Researcher: How does a nanobody grip a helical surface where greasy isoleucine and valine side chains lie among glutamates and lysines? It must cover the former without stranding the charges of the latter. Our target is a bacterial IS200/IS605 family transposase.

Target sequence: MGLKRTSHAVYDTKYHLVWAPKYRKWILRGEIRKRAEEIFREIAEHHEFEIDTVEIAADHVHIFLSFPPRYSIAKVVGMLKGISASVIFKEYPEVKKELWGGEFWEDGYFARTVGDKVTVELIRK

Starting nanobody: QVQLVESGGGLVQPGRSLRLSCAASGYTGWINGYAWYRQAPGKQRELVASILMLHHGMYADSVKGRFTISRDNGKNTVYLQMNSLKPEDTAVYYCNVMADEYWGQGTQVTVSS

Co-folded model of the target and the binder:
């Protein structure tokens, strides 16, 4: 049973989210790769997302997770990408220099559901 | 309009301690994290410490074991406890909120005999 509960809803939908670094320069390795995962997991813990797996390769990120129905997919991705980019740029300013002050993540993302059916609470949204 | 106000700096002898505070105002939502930076004369601003939502801190190697970052979410305030201060810690210290480019005036820390 994959059902989960918040104070207002029951849900069991899981998502597969994918995005890539802006320049695909193997920036996601070593210390930066490890830090990115730590940041994703802290965001999830704070917002009650439930991460099944995080896979960070040199040229892409895959996250399998569920989240409360009060969040949209776009909001969740926006938090994961936006907060992690901001933190990494502040903690590793050399990264921002190497990207000529550009963006850390490529615009856009891929998302699909990998769980069972949408709960009644999700339909009301 | 956001504001960041640093305080708690001063002139102290080597080996002493100071506690810096930074009050963030003008934010209507949750603050995801804070960072402390410092800038000595003629040098580039450098990261000192950071803290996210759950008080997890990252520290520059030069301050590990001596400095501690913490936050009080009810007051939108971040702190930097600086122990065993050294002359090379002399700088203007600035706080910053994650995902934001606003800077306050900073607070001067001078470590000198």
């Amino acid at each position: 049973m994959g059902l989960k509960r918040t104070s207002h809803a029951v849900y069991d939908t899981k998502y597969h989210l994918v995005w890539a670094p802006k320049y695909r320069k193997w920036i996601l390795r070593g210390e930066i790769r490890k830090r990115a995962e730590e940041i994703f997991r802290e965001i999830a813990e704070h917002h009650e997302f439930e991460i099944d797996t995080v896979e960070i390769a040199a040229d892409h990120v895959h996250i399998f997770l569920s989240f409360p129905p009060r969040y949209s997919i776009a909001k969740v991705v926006g938090m994961l990408k936006g907060i992690s980019a901001s933190v990494i740029f502040k903690e590793y300013p050399e990264v921002k220099k190497e990207l000529w002050g550009g963006e850390f993540w490529e615009d856009g993302y891929f998302a699909r559901t990998v769980g069972d059916k949408v709960t009644v609470e999700l339909i009301r949204k | 309009q956001v504001q960041l106000v640093e305080s708690g700096g001063g002139l102290v002898q080597p080996g002493r301690s100071l506690r810096l505070s930074c009050a963030a105002s003008g934010y209507t939502g949750w603050i995801n994290g804070y960072a402390w930076y410092r800038q000595a004369p003629g040098k580039q601003r450098e990261l000192v410490a950071s803290i996210l939502m759950l008080h997890h801190g990252m520290y520059a190697d030069s301050v590990k074991g001596r400095f501690t970052i913490s936050r009080d979410n009810g007051k939108n305030t971040v702190y930097l406890q600086m122990n065993s201060l050294k002359p090379e810690d002399t700088a203007v210290y600035y706080c910053n909120v994650m995902a934001d480019e606003y800077w306050g005036q900073g607070t001067q820390v001078t470590v000198s005999s």

Modeller: Every structure and binding effect here is computed from predicted complexes, and none is measured. Numbering runs sequentially along each chain. Replacements are always in the binder, and the residues they contact are the target's. Each mutant is compared with the parent sequence, the best design so far.

Researcher: Take L52Q+N96R. In CDR2, L52 rests against the target's E42 and V87; in CDR3, N96 hydrogen-bonds to K90. Does this make a better binder?

Modeller: No, a far worse one in the prediction, with no reliable pose. Glutamine may suit the greasy V87 poorly, and arginine may repel K90.

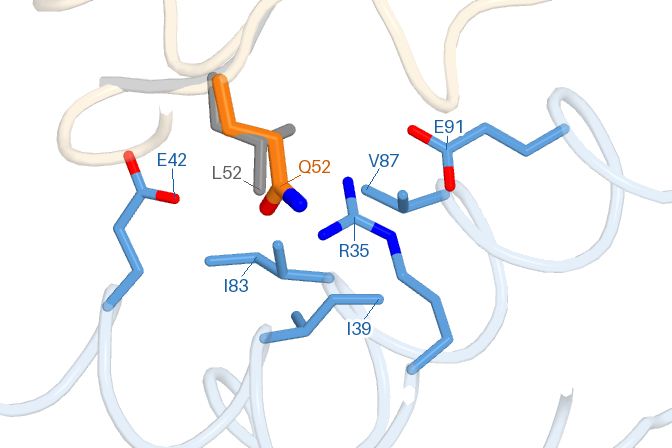
L52Q overlaid on the parent's pose near target I39, E42 and V87, with the old side chain gray, the new orange and target residues blue. In every panel, a dashed line is a polar contact in that particular model; a bond that most other predictions lack is treated as absent in the text.

Researcher: Assess H56R+V97D. H56 grazes the target's R35 and E42, and V97 grazes K90.

Modeller: Likely to lose much affinity; no placement is convincing. Such faint contacts explain little, though aspartate might disturb the base of CDR3.

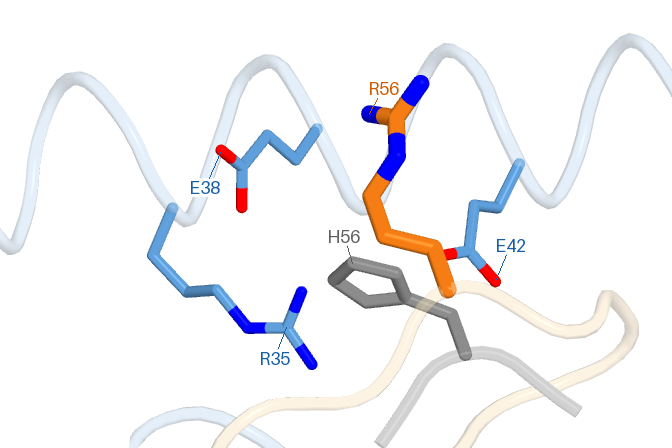
H56R with target R35, E38 and E42.

Researcher: Suppose we swap in L52F+L54F+A99S+D100N. Both leucines touch E42, L52 also V87, and L54 also E45. The backbones of L54, A99 and D100 hydrogen-bond to E42, S86 and K90, respectively. An upgrade?

Modeller: No, a large predicted downgrade, without a dependable complex. Two rings could crowd CDR2, but the replacements can't be judged separately.

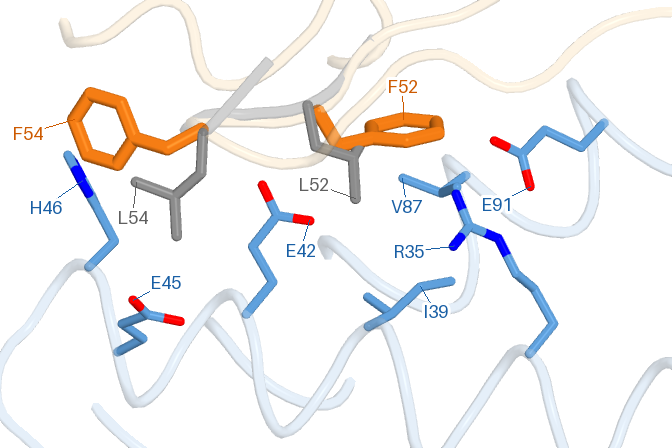
L52F and L54F overlaid on the parent's pose near target E42, E45 and V87.

Researcher: Is W30R+M53Y worth pursuing? W30, in CDR1, touches and hydrogen-bonds to the target's H46. M53 lies against E42, I43 and H46, its backbone bonding to E42.

Modeller: Yes, it is predicted to bind better, and becomes the parent sequence. Y53 covers the same three residues and hydrogen-bonds to H47, while L52 gains I83. R30 and L54 have no lasting contact, and the backbone bonds to E42 disappear. The ring may fill this spot better than methionine, though R30 could contribute.

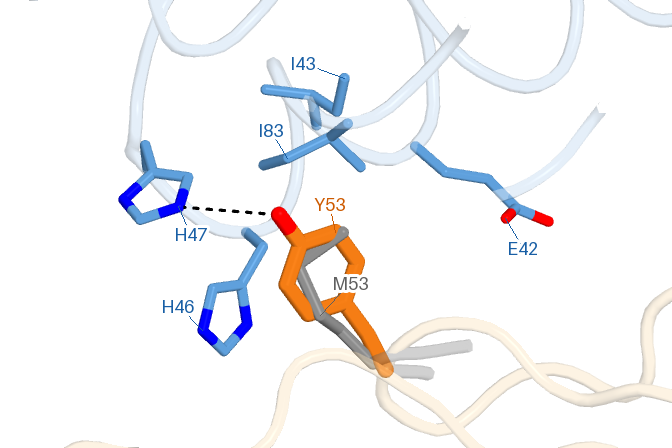
M53Y with target E42, I43, H46 and H47.

Researcher: S50 touches and hydrogen-bonds to the target's E91, Y53 sits by I43 and H46, V97 brushes K90, and M98 lies against V87 and K90. Tighter or looser after S50W+Y53N+V97I+M98L?

Modeller: Much looser, by prediction, and the docking is uncertain. Tryptophan probably overfills the serine's space, and asparagine offers less surface than a ring.

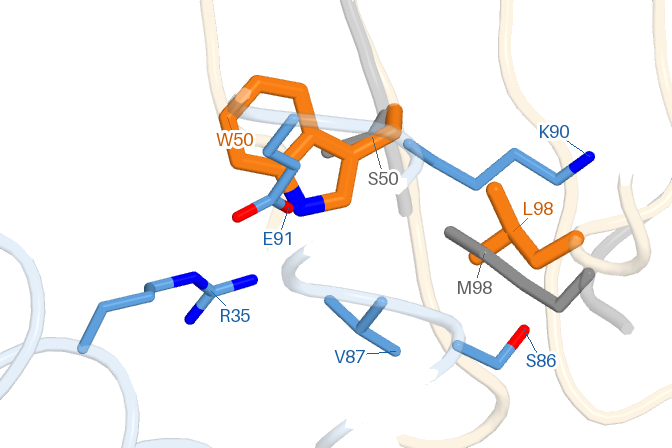
S50W and M98L overlaid on the parent's pose near target V87, K90 and E91.

Researcher: A99 and D100 bond through their backbones to the target's S86 and K90. Does A99K+D100F improve the binder?

Modeller: No, it is modelled as far worse, with no trustworthy pose. Adding a positive charge and removing a negative one plausibly sits badly near the target's K90 and K96.

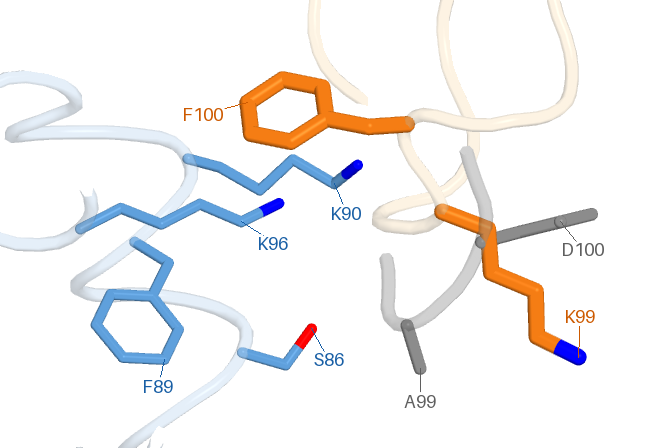
A99K and D100F overlaid on the parent's pose near target S86, K90 and K96.

Researcher: Is Y53D+V97E likely to gain or lose affinity? Y53 contacts E42, I43, H46 and H47; V97 only skims K90.

Modeller: Likely to lose a great deal, and no clear binding mode emerges. Aspartate would put negative charge beside E42. Both acids at binder position 97 accompany losses, but neither appears alone.

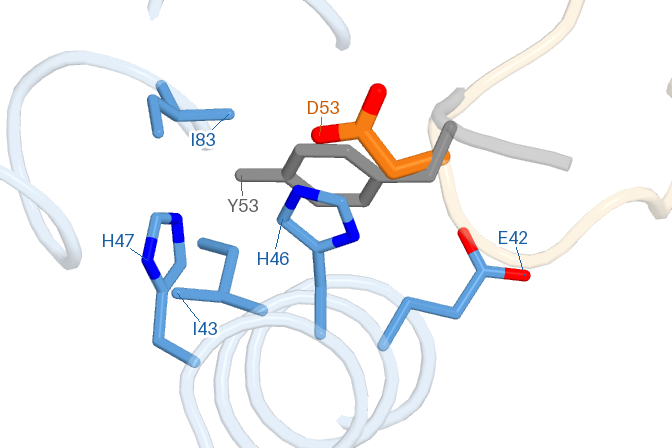
Y53D overlaid on the parent's pose near target E42, I43 and H46.

Researcher: Would S50A+Y53I be an upgrade? The present side chains hydrogen-bond to the target's E91 and H47, respectively.

Modeller: No, a steep downgrade is expected, and the pose is unresolved. Alanine lacks the hydroxyl for E91, and branched isoleucine may substitute poorly for a flat ring.

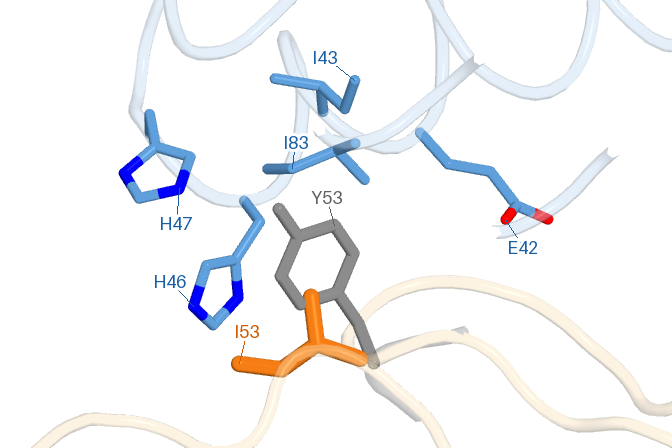
Y53I overlaid on the parent's pose near target I43, H46 and H47.

Researcher: In CDR2, G57 grazes the target's R35, and M58 leans on E91 and Y92. Is G57T+M58N worth pursuing?

Modeller: No, predicted binding is far worse, with no credible placement. Threonine may restrict a backbone that needs glycine's freedom, or asparagine may give up useful nonpolar contact.

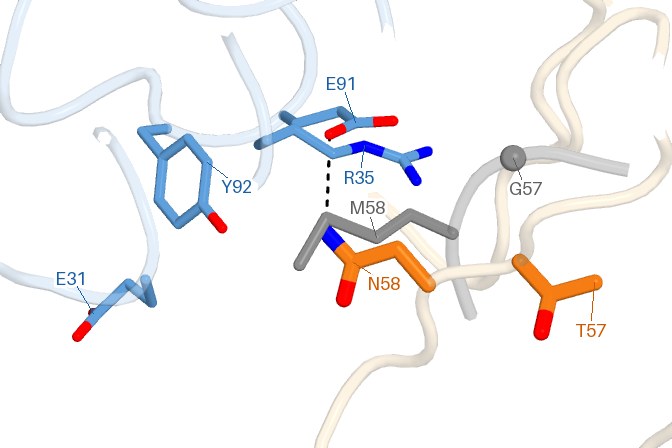
G57T and M58N with target R35, E91 and Y92.

Researcher: L52 touches I39, E42, I83 and V87, and Y53 lies by I43 and H46. M98 covers V87 and K90, while E101 forms salt bridges with K90 and K96. Tighter or looser with L52R+Y53L+M98G+E101N?

Modeller: Far looser in the model, which cannot place it reliably. Possible causes include burying a charge among nonpolar residues, losing side-chain packing and removing the salt bridges.

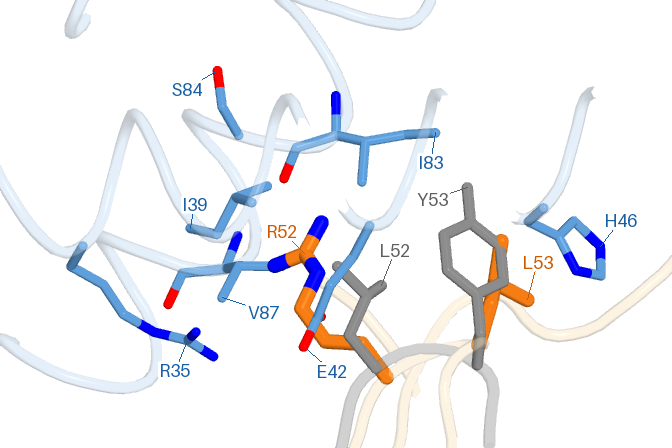
L52R and Y53L overlaid on the parent's pose near target I39, H46, I83 and V87.

Researcher: Does Y53F+L54N+M58I+N96S make a better binder? Y53 bonds to H47 beside I43 and H46, L54 has no stable partner, M58 touches E91 and Y92, and N96 bonds to K90.

Modeller: Yes, the prediction improves, making this the parent sequence. F53 keeps E42, I43 and H46 without the H47 bond, suggesting that the hydroxyl is dispensable. N54 stays free, I58 meets R35 and E91, and S96 both touches and bonds to K90. No single replacement can take the credit.

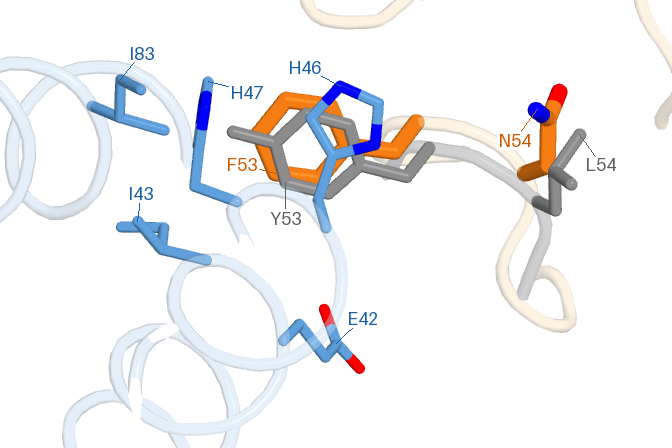
Y53F and L54N with target E42, I43, H46 and H47.

Researcher: Assess F53Y+A99L. F53 rests against the target's E42, I43 and H46, and A99 now just brushes S86 and K90.

Modeller: Likely to lose much affinity. Y53 regains the H47 bond, and L99 reaches G82 and I83 while its backbone bonds to S86, but E101 loses its salt bridge to K96. Leucine may shift CDR3, so added contacts need not help.

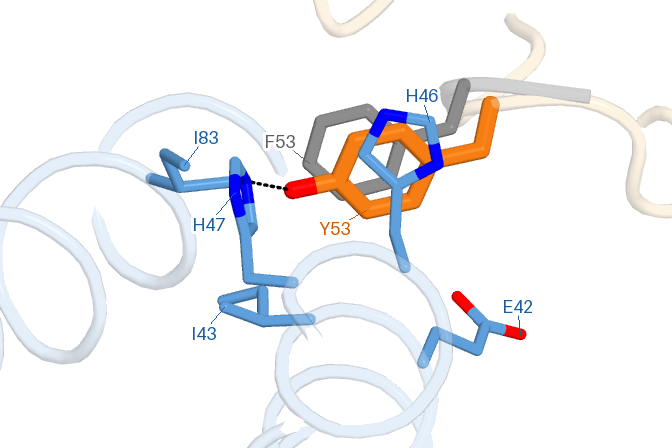
F53Y with target E42, I43, H46 and H47.

Researcher: Suppose we try M98H+A99D. M98 lies against the target's V87 and K90, and A99 skims S86 and K90. An upgrade?

Modeller: Yes, a predicted upgrade, and the new parent sequence. H98 keeps both contacts, and D99 only grazes S86. L52 recovers contact with I39, while I58 leaves R35. The extra negative charge may suit the nearby lysines, though D99 forms no salt bridge and the contacts don't settle the cause.

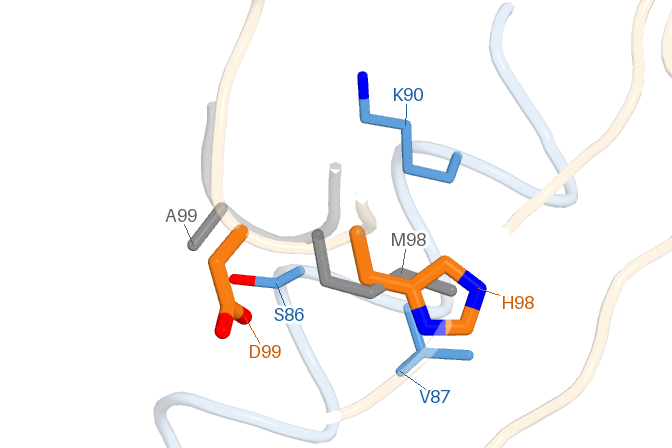
M98H and A99D with target S86, V87 and K90.

Researcher: S50 bonds to the target's E91, and F53 covers E42, I43 and H46. Is S50G+F53Y worth pursuing?

Modeller: No, it is predicted to bind worse, and in a different pose, with G50 grazing F110 and Y53 grazing E106. Since tyrosine fits the original site in other designs, losing the serine's anchor is the likelier reason.

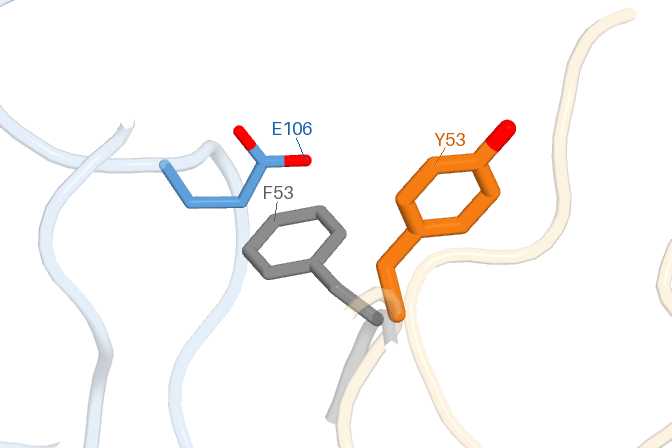
F53Y near target E106, with the old binder overlaid on the new pose.

Researcher: Tighter or looser after L52H+H55R? L52 nestles among the target's I39, E42, I83 and V87, and H55 touches E42.

Modeller: Expect much looser, with no secure pose. Arginine could in principle pair with E42, but histidine probably fits the leucine's nonpolar niche poorly.

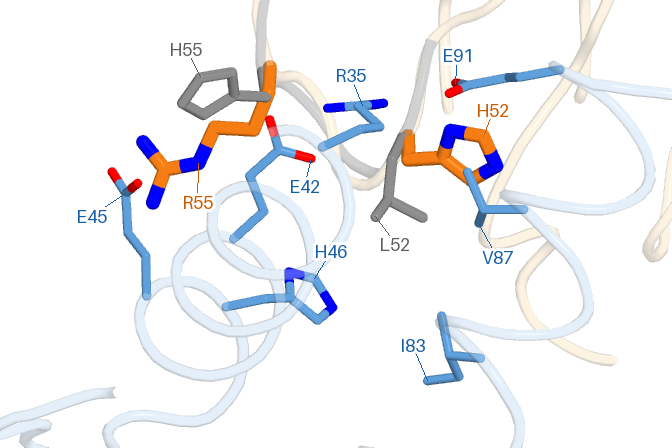
L52H and H55R overlaid on the parent's pose near target E42, I83 and V87.

Researcher: N32, in CDR1, touches the target's I83, and H55 touches E42. Does N32S+H55F improve the binder?

Modeller: No, it is computed to be far worse. F55 reaches both E42 and E45, but S32 hardly meets I83, and L52 loses it too. Uncovering that isoleucine may be the cost.

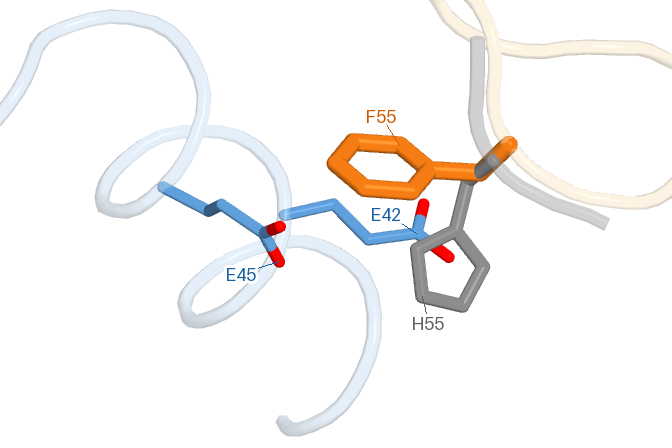
H55F with target E42 and E45.

Researcher: Which design comes out best overall?

Modeller: The one carrying W30R+M53F+L54N+M58I+N96S+M98H+A99D. Its interface is confidently modelled, and its predicted binding is far better than the start's.

Final nanobody: QVQLVESGGGLVQPGRSLRLSCAASGYTGRINGYAWYRQAPGKQRELVASILFNHHGIYADSVKGRFTISRDNGKNTVYLQMNSLKPEDTAVYYCSVHDDEYWGQGTQVTVSS

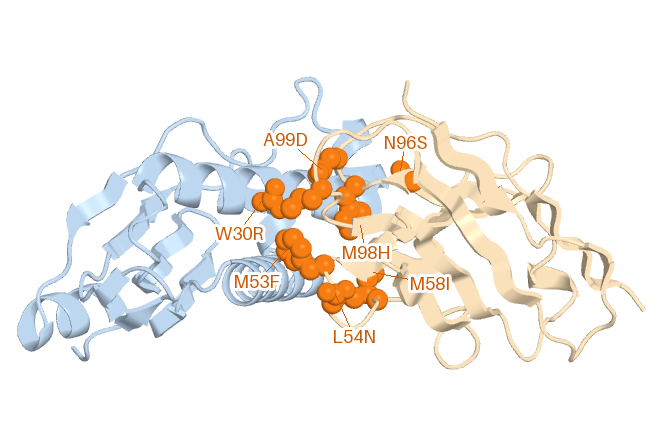
The final complex, with the target pale blue, the binder pale orange and side chains that differ from the start as orange spheres.

Researcher: So what does this target want?

Modeller: The predictions favor covering its nonpolar patch with binder L52 against I39, I83 and V87, N32 beside I83, and an aromatic ring at 53, here phenylalanine, against I43 and H46. Binder H55 borders E42. The target's E91 takes a small hydroxyl donor, S50, flanked by L47 and I58. Its K90 is held by framework Y37, H98 and the backbone of D100, while an acid, E101, pairs with K96.

They disfavor polar or bulkier substitutes for L52, small or branched residues at 53, losing the hydroxyl at 50, and making CDR3 more positive. Every mutant combines replacements, so these preferences remain inferences.